Nanobody designs against a transcriptional regulator

The target was a transcriptional regulator, or possibly one domain of it, with this sequence: MKVKMYGSTDSVSSAKAQRWLDNHQLIYQFVDLDKKQLTREEVAELCHLENVYVERLFIVWSTAFKKIQSDFSSNGEEQLLLLCKKHHHLLRRPLIIIDDVLFVGYNERLLEELILQD

The binder was a nanobody (VHH) with this starting sequence: QVQLVESGGGVVQPGRSLRLSCAASGFTISDVASGWYRQAPGKQRELVARINPSGDTTNYADSVKGRFTISRDNSKNTMYLQMNSLKPEDTAVYYCAAPPLSLSSSSFYHWGQGTQVTVSS

In silico complex, binder last:
Amino acid sequence: MKVKMYGSTDSVSSAKAQRWLDNHQLIYQFVDLDKKQLTREEVAELCHLENVYVERLFIVWSTAFKKIQSDFSSNGEEQLLLLCKKHHHLLRRPLIIIDDVLFVGYNERLLEELILQD
Amino acid sequence: QVQLVESGGGVVQPGRSLRLSCAASGFTISDVASGWYRQAPGKQRELVARINPSGDTTNYADSVKGRFTISRDNSKNTMYLQMNSLKPEDTAVYYCAAPPLSLSSSSFYHWGQGTQVTVSS
């Protein structure tokens, strides 16, 4: 099982998600968004997952996002990279990838459903 | 290039102690939840002990709880397994493991070469 989590220490949902991973005794990679931004390679990897687009990855309902929304012309990989570099604080947290499935935010029911299938 | 190198195995009598080391290179050990696995002859490899990225959460197989302690020295990029009160059923090859480190890599863990622990009178 391939498990990777992007999260931050100031996110309650990230703390809950990490606790969930630890309670299930998983082996996983953790990327601390307080210490680094997503690399070009990481953005490309995310873009190859199903259902990856700006509105899923970013806090699009925030006033800060609404102020910049008119600058976007597409949901391409280069646009996502630019958003991750210029506006990383608007990125939703946590991002959890289990094998090839992306979970945005902490949803215990969806995570439990994945583990029960195994 | 990711590498994990186990050391510290040996032959000991029941009730004695051993300390295993896992030196990691090619990644930062505190960026992962990782652990120790063991495989006895004819059996499947099993998780023995696990430590999370911050080091504040550890997990153990029921058969080793209270006897084994997983720890880490981040300055040496090394994970440890302190094995106390060893029993014959602890006899196995012990492996340290790390997760895949990119989404494009295979789903296989990175494994060390293993270190043999034999507990016999």
């Amino acid at each position: 099982m391939k498990v990777k989590m992007y999260g931050s220490t100031d996110s309650v949902s990230s703390a809950k998600a990490q606790r969930w991973l630890d309670n299930h005794q998983l082996i996983y990679q953790f990327v601390d968004l307080d210490k680094k931004q997503l690399t070009r390679e990481e953005v490309a990897e995310l873009c190859h997952l199903e259902n990856v687009y700006v509105e899923r990855l970013f806090i699009v309902w925030s006033t800060a996002f609404k102020k910049i929304q008119s600058d976007f012309s597409s949901n391409g990989e280069e646009q996502l990279l630019l958003l991750c570099k210029k506006h990383h604080h608007l990125l939703r947290r946590p991002l959890i990838i289990i094998d090839d499935v992306l979970f945005v935010g902490y949803n215990e029911r969806l995570l439990e459903e994945l583990i029960l299938q195994d | 290039q990711v590498q994990l190198v186990e050391s510290g195995g040996g032959v000991v009598q029941p009730g004695r102690s051993l300390r295993l080391s896992c030196a990691a290179s090619g990644f930062t050990i505190s960026d992962v939840a990782s652990g120790w696995y063991r495989q006895a002859p004819g059996k499947q490899r099993e998780l023995v002990a696990r430590i999370n990225p911050s080091g504040d959460t550890t997990n153990y197989a029921d058969s080793v709880k209270g006897r084994f302690t997983i720890s880490r020295d981040n300055s040496k990029n090394t994970m440890y397994l302190q094995m106390n009160s060893l029993k014959p059923e602890d006899t196995a090859v012990y492996y340290c493991a790390a997760p895949p480190l990119s989404l494009s890599s295979s789903s296989f863990y990175h494994w060390g070469q293993g270190t043999q622990v034999t507990v016999s009178s």

The target's site centred on Ile27 to Phe30, where a loop runs into a strand. It also took in Asp22 on a helix, nearby Gln25 and Leu26, and a patch around Lys2, Lys4, Glu45 and Ile97. The nanobody's CDR1 paired with the strand through backbone hydrogen bonds, CDR2 gathered around Asp22, and CDR3 reached from Ile27 to the Lys2 patch. Numbering is sequential along each chain and follows no antibody scheme.

Every gain, loss and lack of change described here was estimated by computation rather than measured, as were the structures. Each design was compared with its parent, the best design up to that point.

Design 1. S102R in CDR3 lowered predicted affinity. The binder's Ser102 had only grazed target Lys2 and Glu45. Arginine lay against target His48, Leu49 and Glu50, with a hydrogen bond to the His48 backbone and a salt bridge to Glu50. The nanobody also shifted on the target, so these new contacts may have come at the expense of the overall fit.

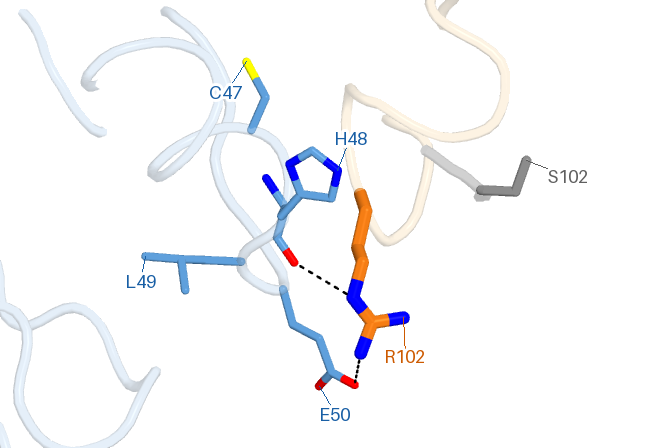
S102R near target His48, Leu49 and Glu50, with the old binder laid onto the new pose, the old side chain gray, the new one orange and target residues blue. Only one of the repeated predictions is pictured each time, with dashes for its possible hydrogen bonds; the discussion ignores those that don't recur across predictions.

Design 2. With A33Y in CDR1, the nanobody was predicted to bind far worse. Its Ala33 had rested against target Tyr28, their backbones joined by a hydrogen bond. The variant could not be placed reliably on the target, probably because a bulky ring had no room where the chains ran so close.

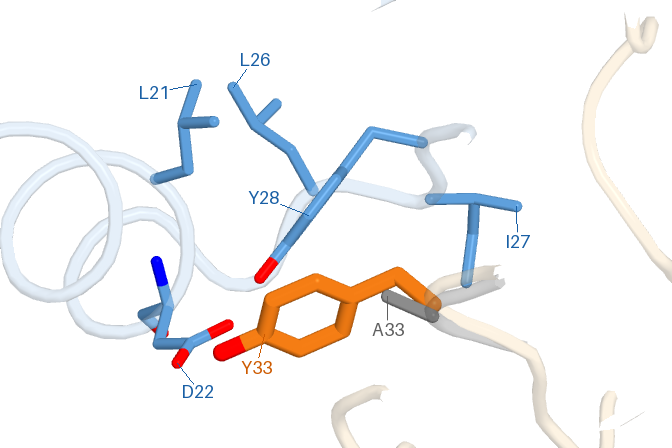
A33Y laid onto the parent's pose, beside target Leu26, Ile27 and Tyr28.

Design 3. R50Y in CDR2 was expected to help. The binder's Arg50 had formed a salt bridge with target Asp22, touched Gln25 and Ile27, and hydrogen-bonded to the Leu26 backbone. Tyrosine traded the salt bridge for a hydrogen bond, kept the other contacts and added packing against Leu26, while framework Leu47 gained contact with target Gln25. A rigid ring with a polar tip seemed to suit this surface better than a flexible, charged chain. This design became the parent.

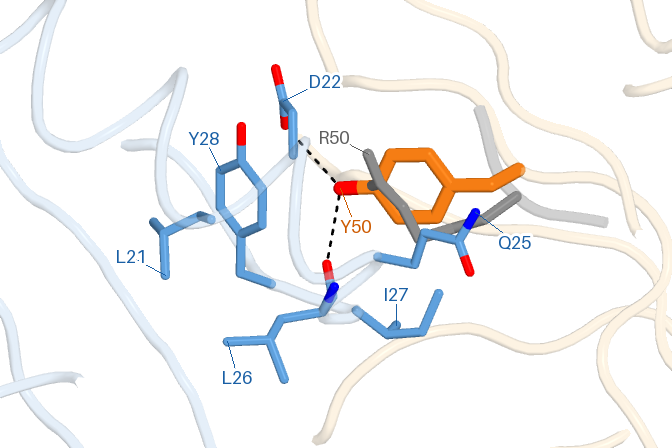
R50Y among target Asp22, Gln25, Leu26 and Ile27.

Design 4. P99G in CDR3 was predicted to destabilize the complex severely. The binder's Pro99 had lain across target Ile27, Tyr28 and Gln29, and no dependable binding arrangement emerged with glycine. Losing the ring plausibly removed both a packing surface and a restraint on the loop's shape.

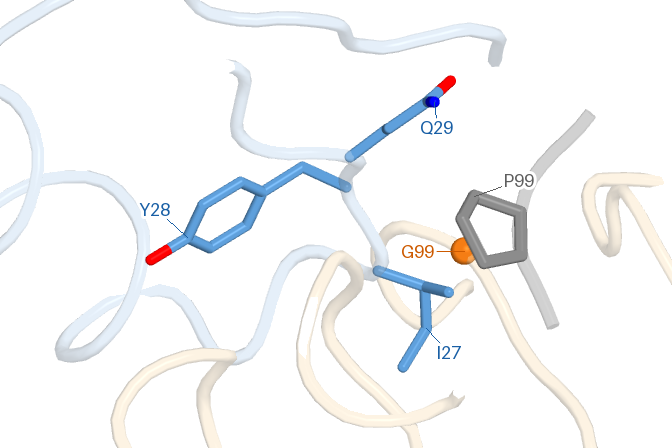
P99G laid onto the parent's pose, with target Ile27, Tyr28 and Gln29.

Design 5. For Y50Q, predicted affinity was much lower. Glutamine still reached target Gln25, Ile27 and the Leu26 backbone, but lost tyrosine's hydrogen bond to Asp22 and its packing against Asp22 and Leu26. The smaller polar side chain apparently could not span the whole patch.

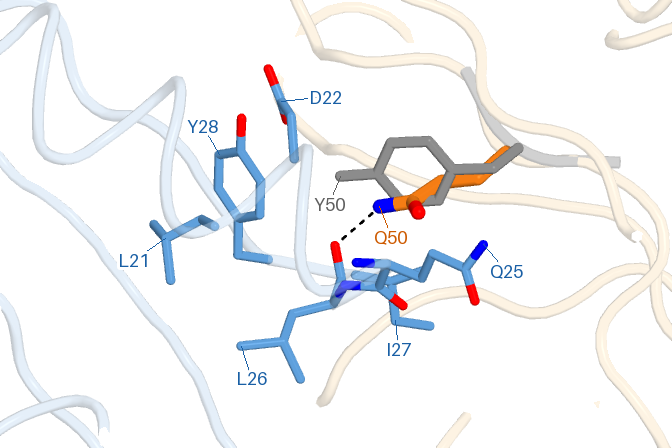
Y50Q with target Asp22, Gln25, Leu26 and Ile27.

Design 6. N52R in CDR2 was expected to hurt badly. The binder's Asn52 had sat against target Asp22 and hydrogen-bonded to it, whereas arginine formed a salt bridge with Asp22 and leaned on Gln18. Binder Tyr50, Asn59 and Pro99 lost their packing against target Leu26, Gln25 and Gln29, respectively. Accommodating the longer side chain probably cost more than the charge pair returned.

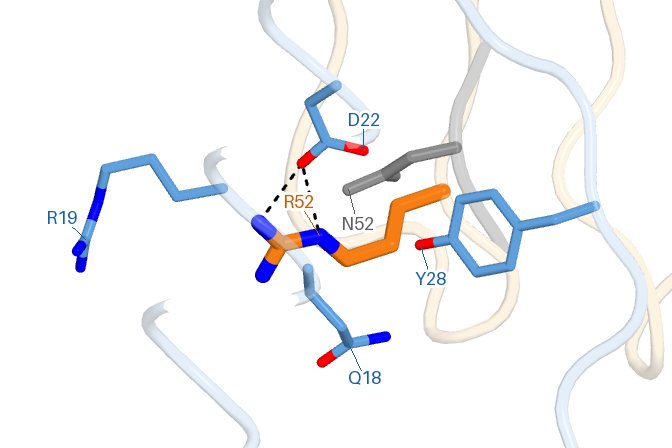
N52R beside target Gln18, Arg19 and Asp22.

Design 7. The A33S+Y50R variant was predicted to bind much worse. Binder Ser33 kept alanine's contacts with target Tyr28 and added packing against Ile27 and a hydrogen bond to the Leu26 backbone. Arg50 regained the salt bridge to target Asp22 but lacked tyrosine's packing against Leu26 and Ile27. Design 3 made the loss of tyrosine a likely contributor, though this pair alone could not separate the edits.

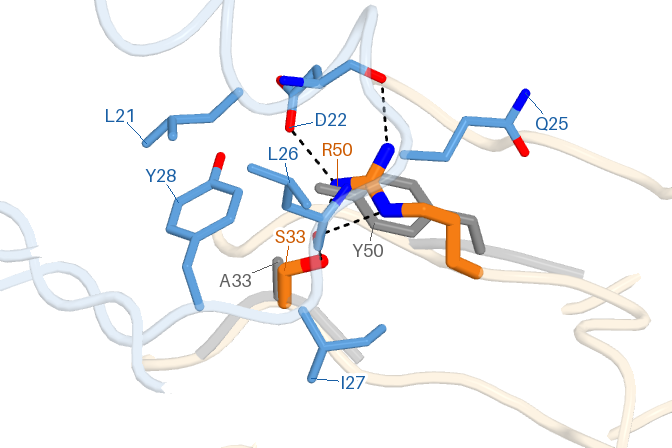
A33S+Y50R with target Asp22, Leu26, Ile27 and Tyr28.

Design 8. D31E in CDR1 left predicted affinity about the same, and the parent was kept. Both residues made the same backbone-to-backbone hydrogen bond with target Phe30, a contact that should depend little on side-chain length.

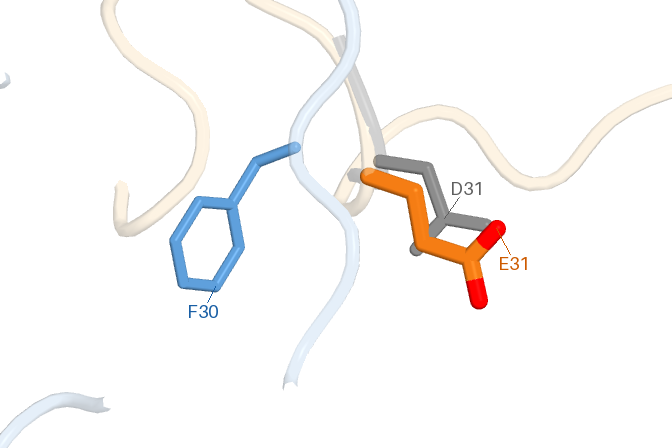
D31E next to target Phe30.

Design 9. V32I+A33S was expected to make little difference. Binder Ile32 touched target Gln29 as valine had. Ser33 kept alanine's contacts and added hydrogen bonds to the target backbone at Leu26 and Tyr28, while binder Tyr50 lost its packing against Leu26. These modest enlargements seemed tolerated together, which pointed further to Y50R as the problem in design 7. Neither edit was kept.

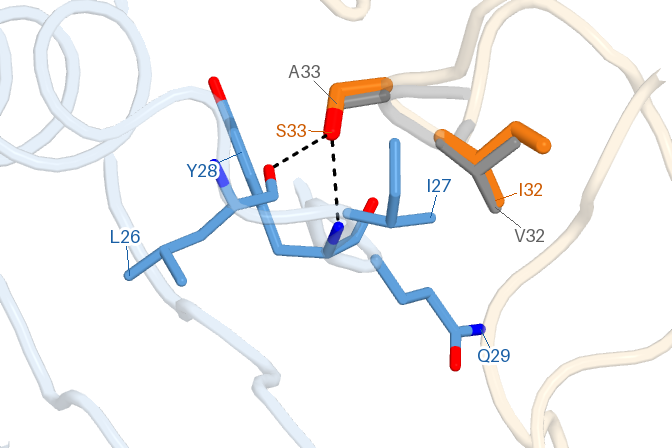
V32I+A33S along target Leu26 to Gln29.

Design 10. With S102T, predicted binding was essentially unchanged. Serine and threonine each hydrogen-bonded to target Lys2 through the binder's backbone, and the extra methyl group found no new partner. Serine stayed.

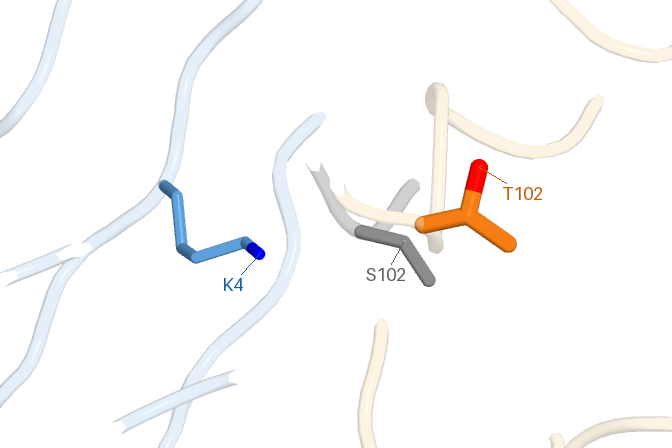
S102T near target Lys4.

Design 11. S107G in CDR3 was predicted to be roughly neutral and was not adopted. Glycine preserved the backbone hydrogen bond with target Met1 but lost serine's packing against it, suggesting that this packing was worth little.

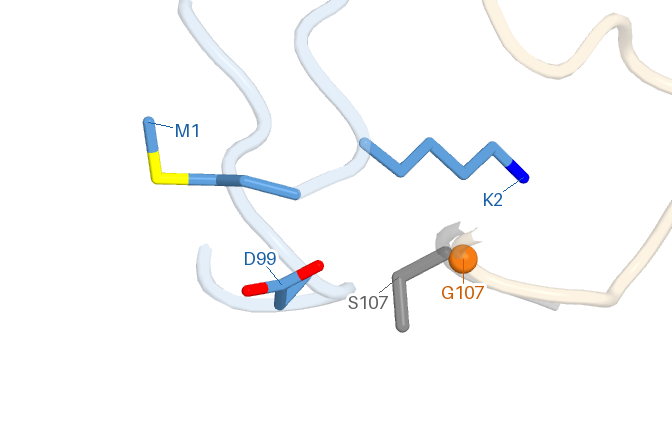
S107G with target Met1, Lys2 and Asp99.

Design 12. S105E in CDR3 was predicted to stabilize the complex. In the parent, Ser105 had no consistent contact with the target, whereas Glu105 hydrogen-bonded through its backbone to target Lys2. Along the same loop, Leu101 gained a backbone hydrogen bond to target Lys4, Leu103 reached target Leu49, and Ser107 hydrogen-bonded to target Asp99. The loop may have settled more favorably, perhaps aided by a negative charge near the lysines, although no salt bridge appeared. The edit was carried forward with R50Y.

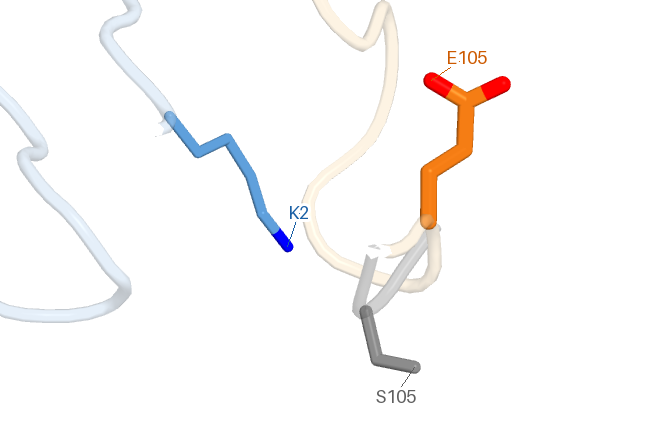
S105E beside target Lys2, with the old binder laid onto the new pose.

Design 13. A33E+S107G gave far lower predicted affinity. In the parent, Ala33 had paired with target Tyr28, and Ser107 had contacted target Met1 and Asp99. The variant yielded no trustworthy pose for comparison. Since S107G alone had been neutral on the previous parent, the likelier cause was a long, charged glutamate crowding the strand pairing, but A33E was not tested alone.

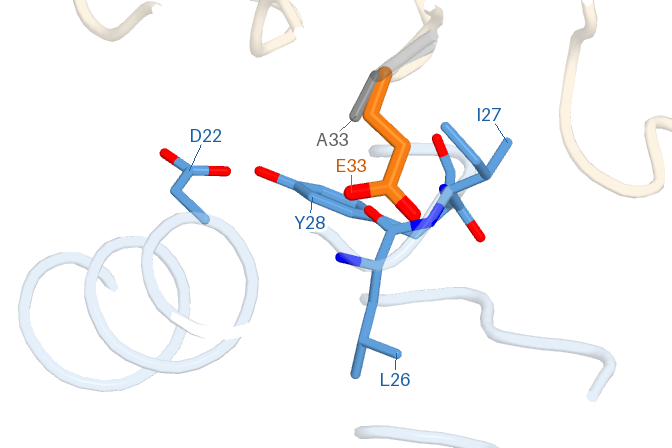
The A33E edit laid onto the parent's pose, near target Asp22, Leu26, Ile27 and Tyr28.

Design 14. P100A in CDR3 was expected neither to help nor to hurt appreciably. Alanine lay against target Lys2 as proline had. Binder Phe108 picked up contacts with target Met1 and Lys2, while Leu103 lost target Leu49 and Ser107 lost its bond to target Asp99. These changes may have cancelled out, and the parent remained as it was.

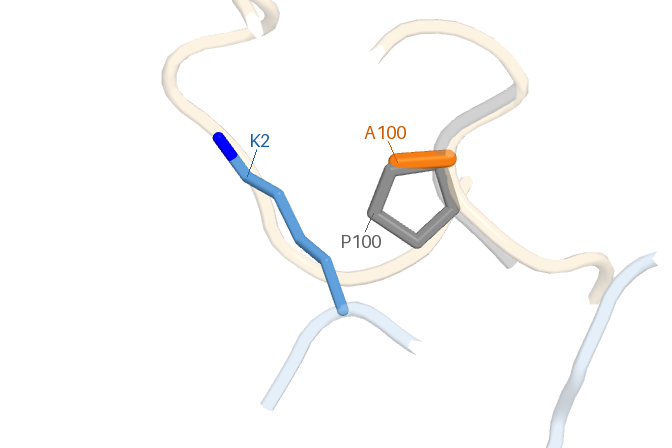
P100A next to target Lys2.

Design 15. With P100A+Y109A, predicted affinity was higher. Binder Ala100 still touched target Lys2, and the gains and losses of design 14 recurred. Binder Tyr109 had rested on target Ile27, which Ala109 hardly reached, but Phe108 now covered Ile27 as well as Met1 and Lys2. Because P100A alone had been neutral, the gain pointed to Y109A, at least alongside Ala100. Removing one aromatic ring may have let its neighbour fit better. Both edits entered the parent.

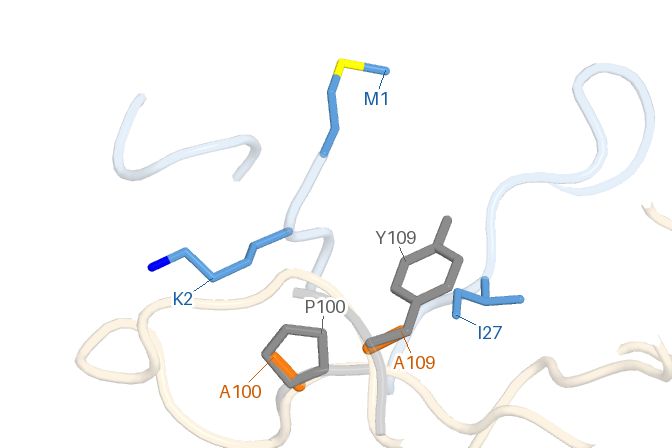
P100A+Y109A with target Met1, Lys2 and Ile27.

Design 16. V32L in CDR1 was expected to hurt. Leucine still touched target Gln29, but binder Pro99 and Leu101 both lost contact with that residue. Isoleucine, the same size as leucine, had been tolerated alongside A33S, so shape was the likelier issue: valine and isoleucine branch next to the backbone, while leucine branches farther out and may have displaced CDR3.

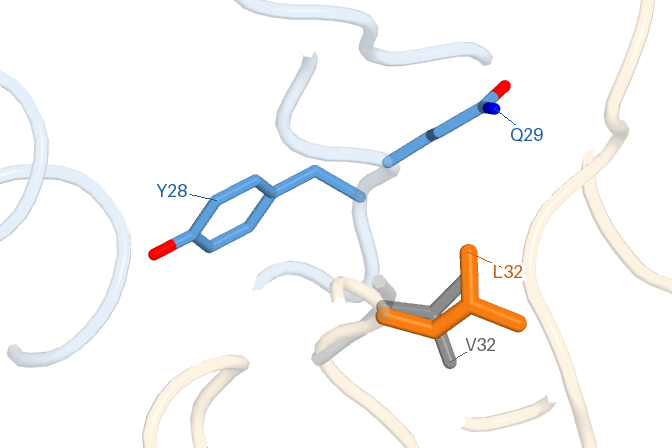
V32L beside target Tyr28 and Gln29.

The best overall was design 15, which carried R50Y+P100A+S105E+Y109A. Its interface was modelled with confidence, and it was predicted to bind far better than the starting nanobody.

Its sequence was: QVQLVESGGGVVQPGRSLRLSCAASGFTISDVASGWYRQAPGKQRELVAYINPSGDTTNYADSVKGRFTISRDNSKNTMYLQMNSLKPEDTAVYYCAAPALSLSESSFAHWGQGTQVTVSS

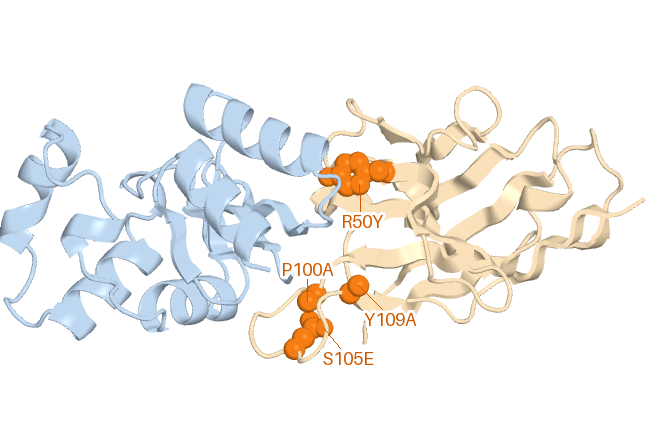
The whole final complex, with the target pale blue, the binder pale orange and side chains that differ from the start as orange spheres.

Taken together, the predictions favored a binder that paired its backbone at positions 31 and 33 with target Phe30 and Tyr28. That arrangement went with a small residue at 33, a beta-branched one at 32 and proline at 99. Around target Asp22, they favored tyrosine at 50, for packing and hydrogen bonding together, and a compact asparagine at 52. Near the target's N terminus, they favored glutamate at 105, backbone hydrogen bonds from CDR3 to Lys2 and Lys4, and a small residue at 109, with binder Phe108 covering target Met1, Lys2 and Ile27.

Binder positions 31, 100, 102 and 107 each tolerated a modest swap. The predictions argued against large side chains at 33, leucine at 32, glycine at 99, glutamine at 50, and arginine at 50, 52 or 102. Each of those arginines formed a salt bridge, yet gave lower predicted affinity than an uncharged residue that seemed to fit its surroundings better.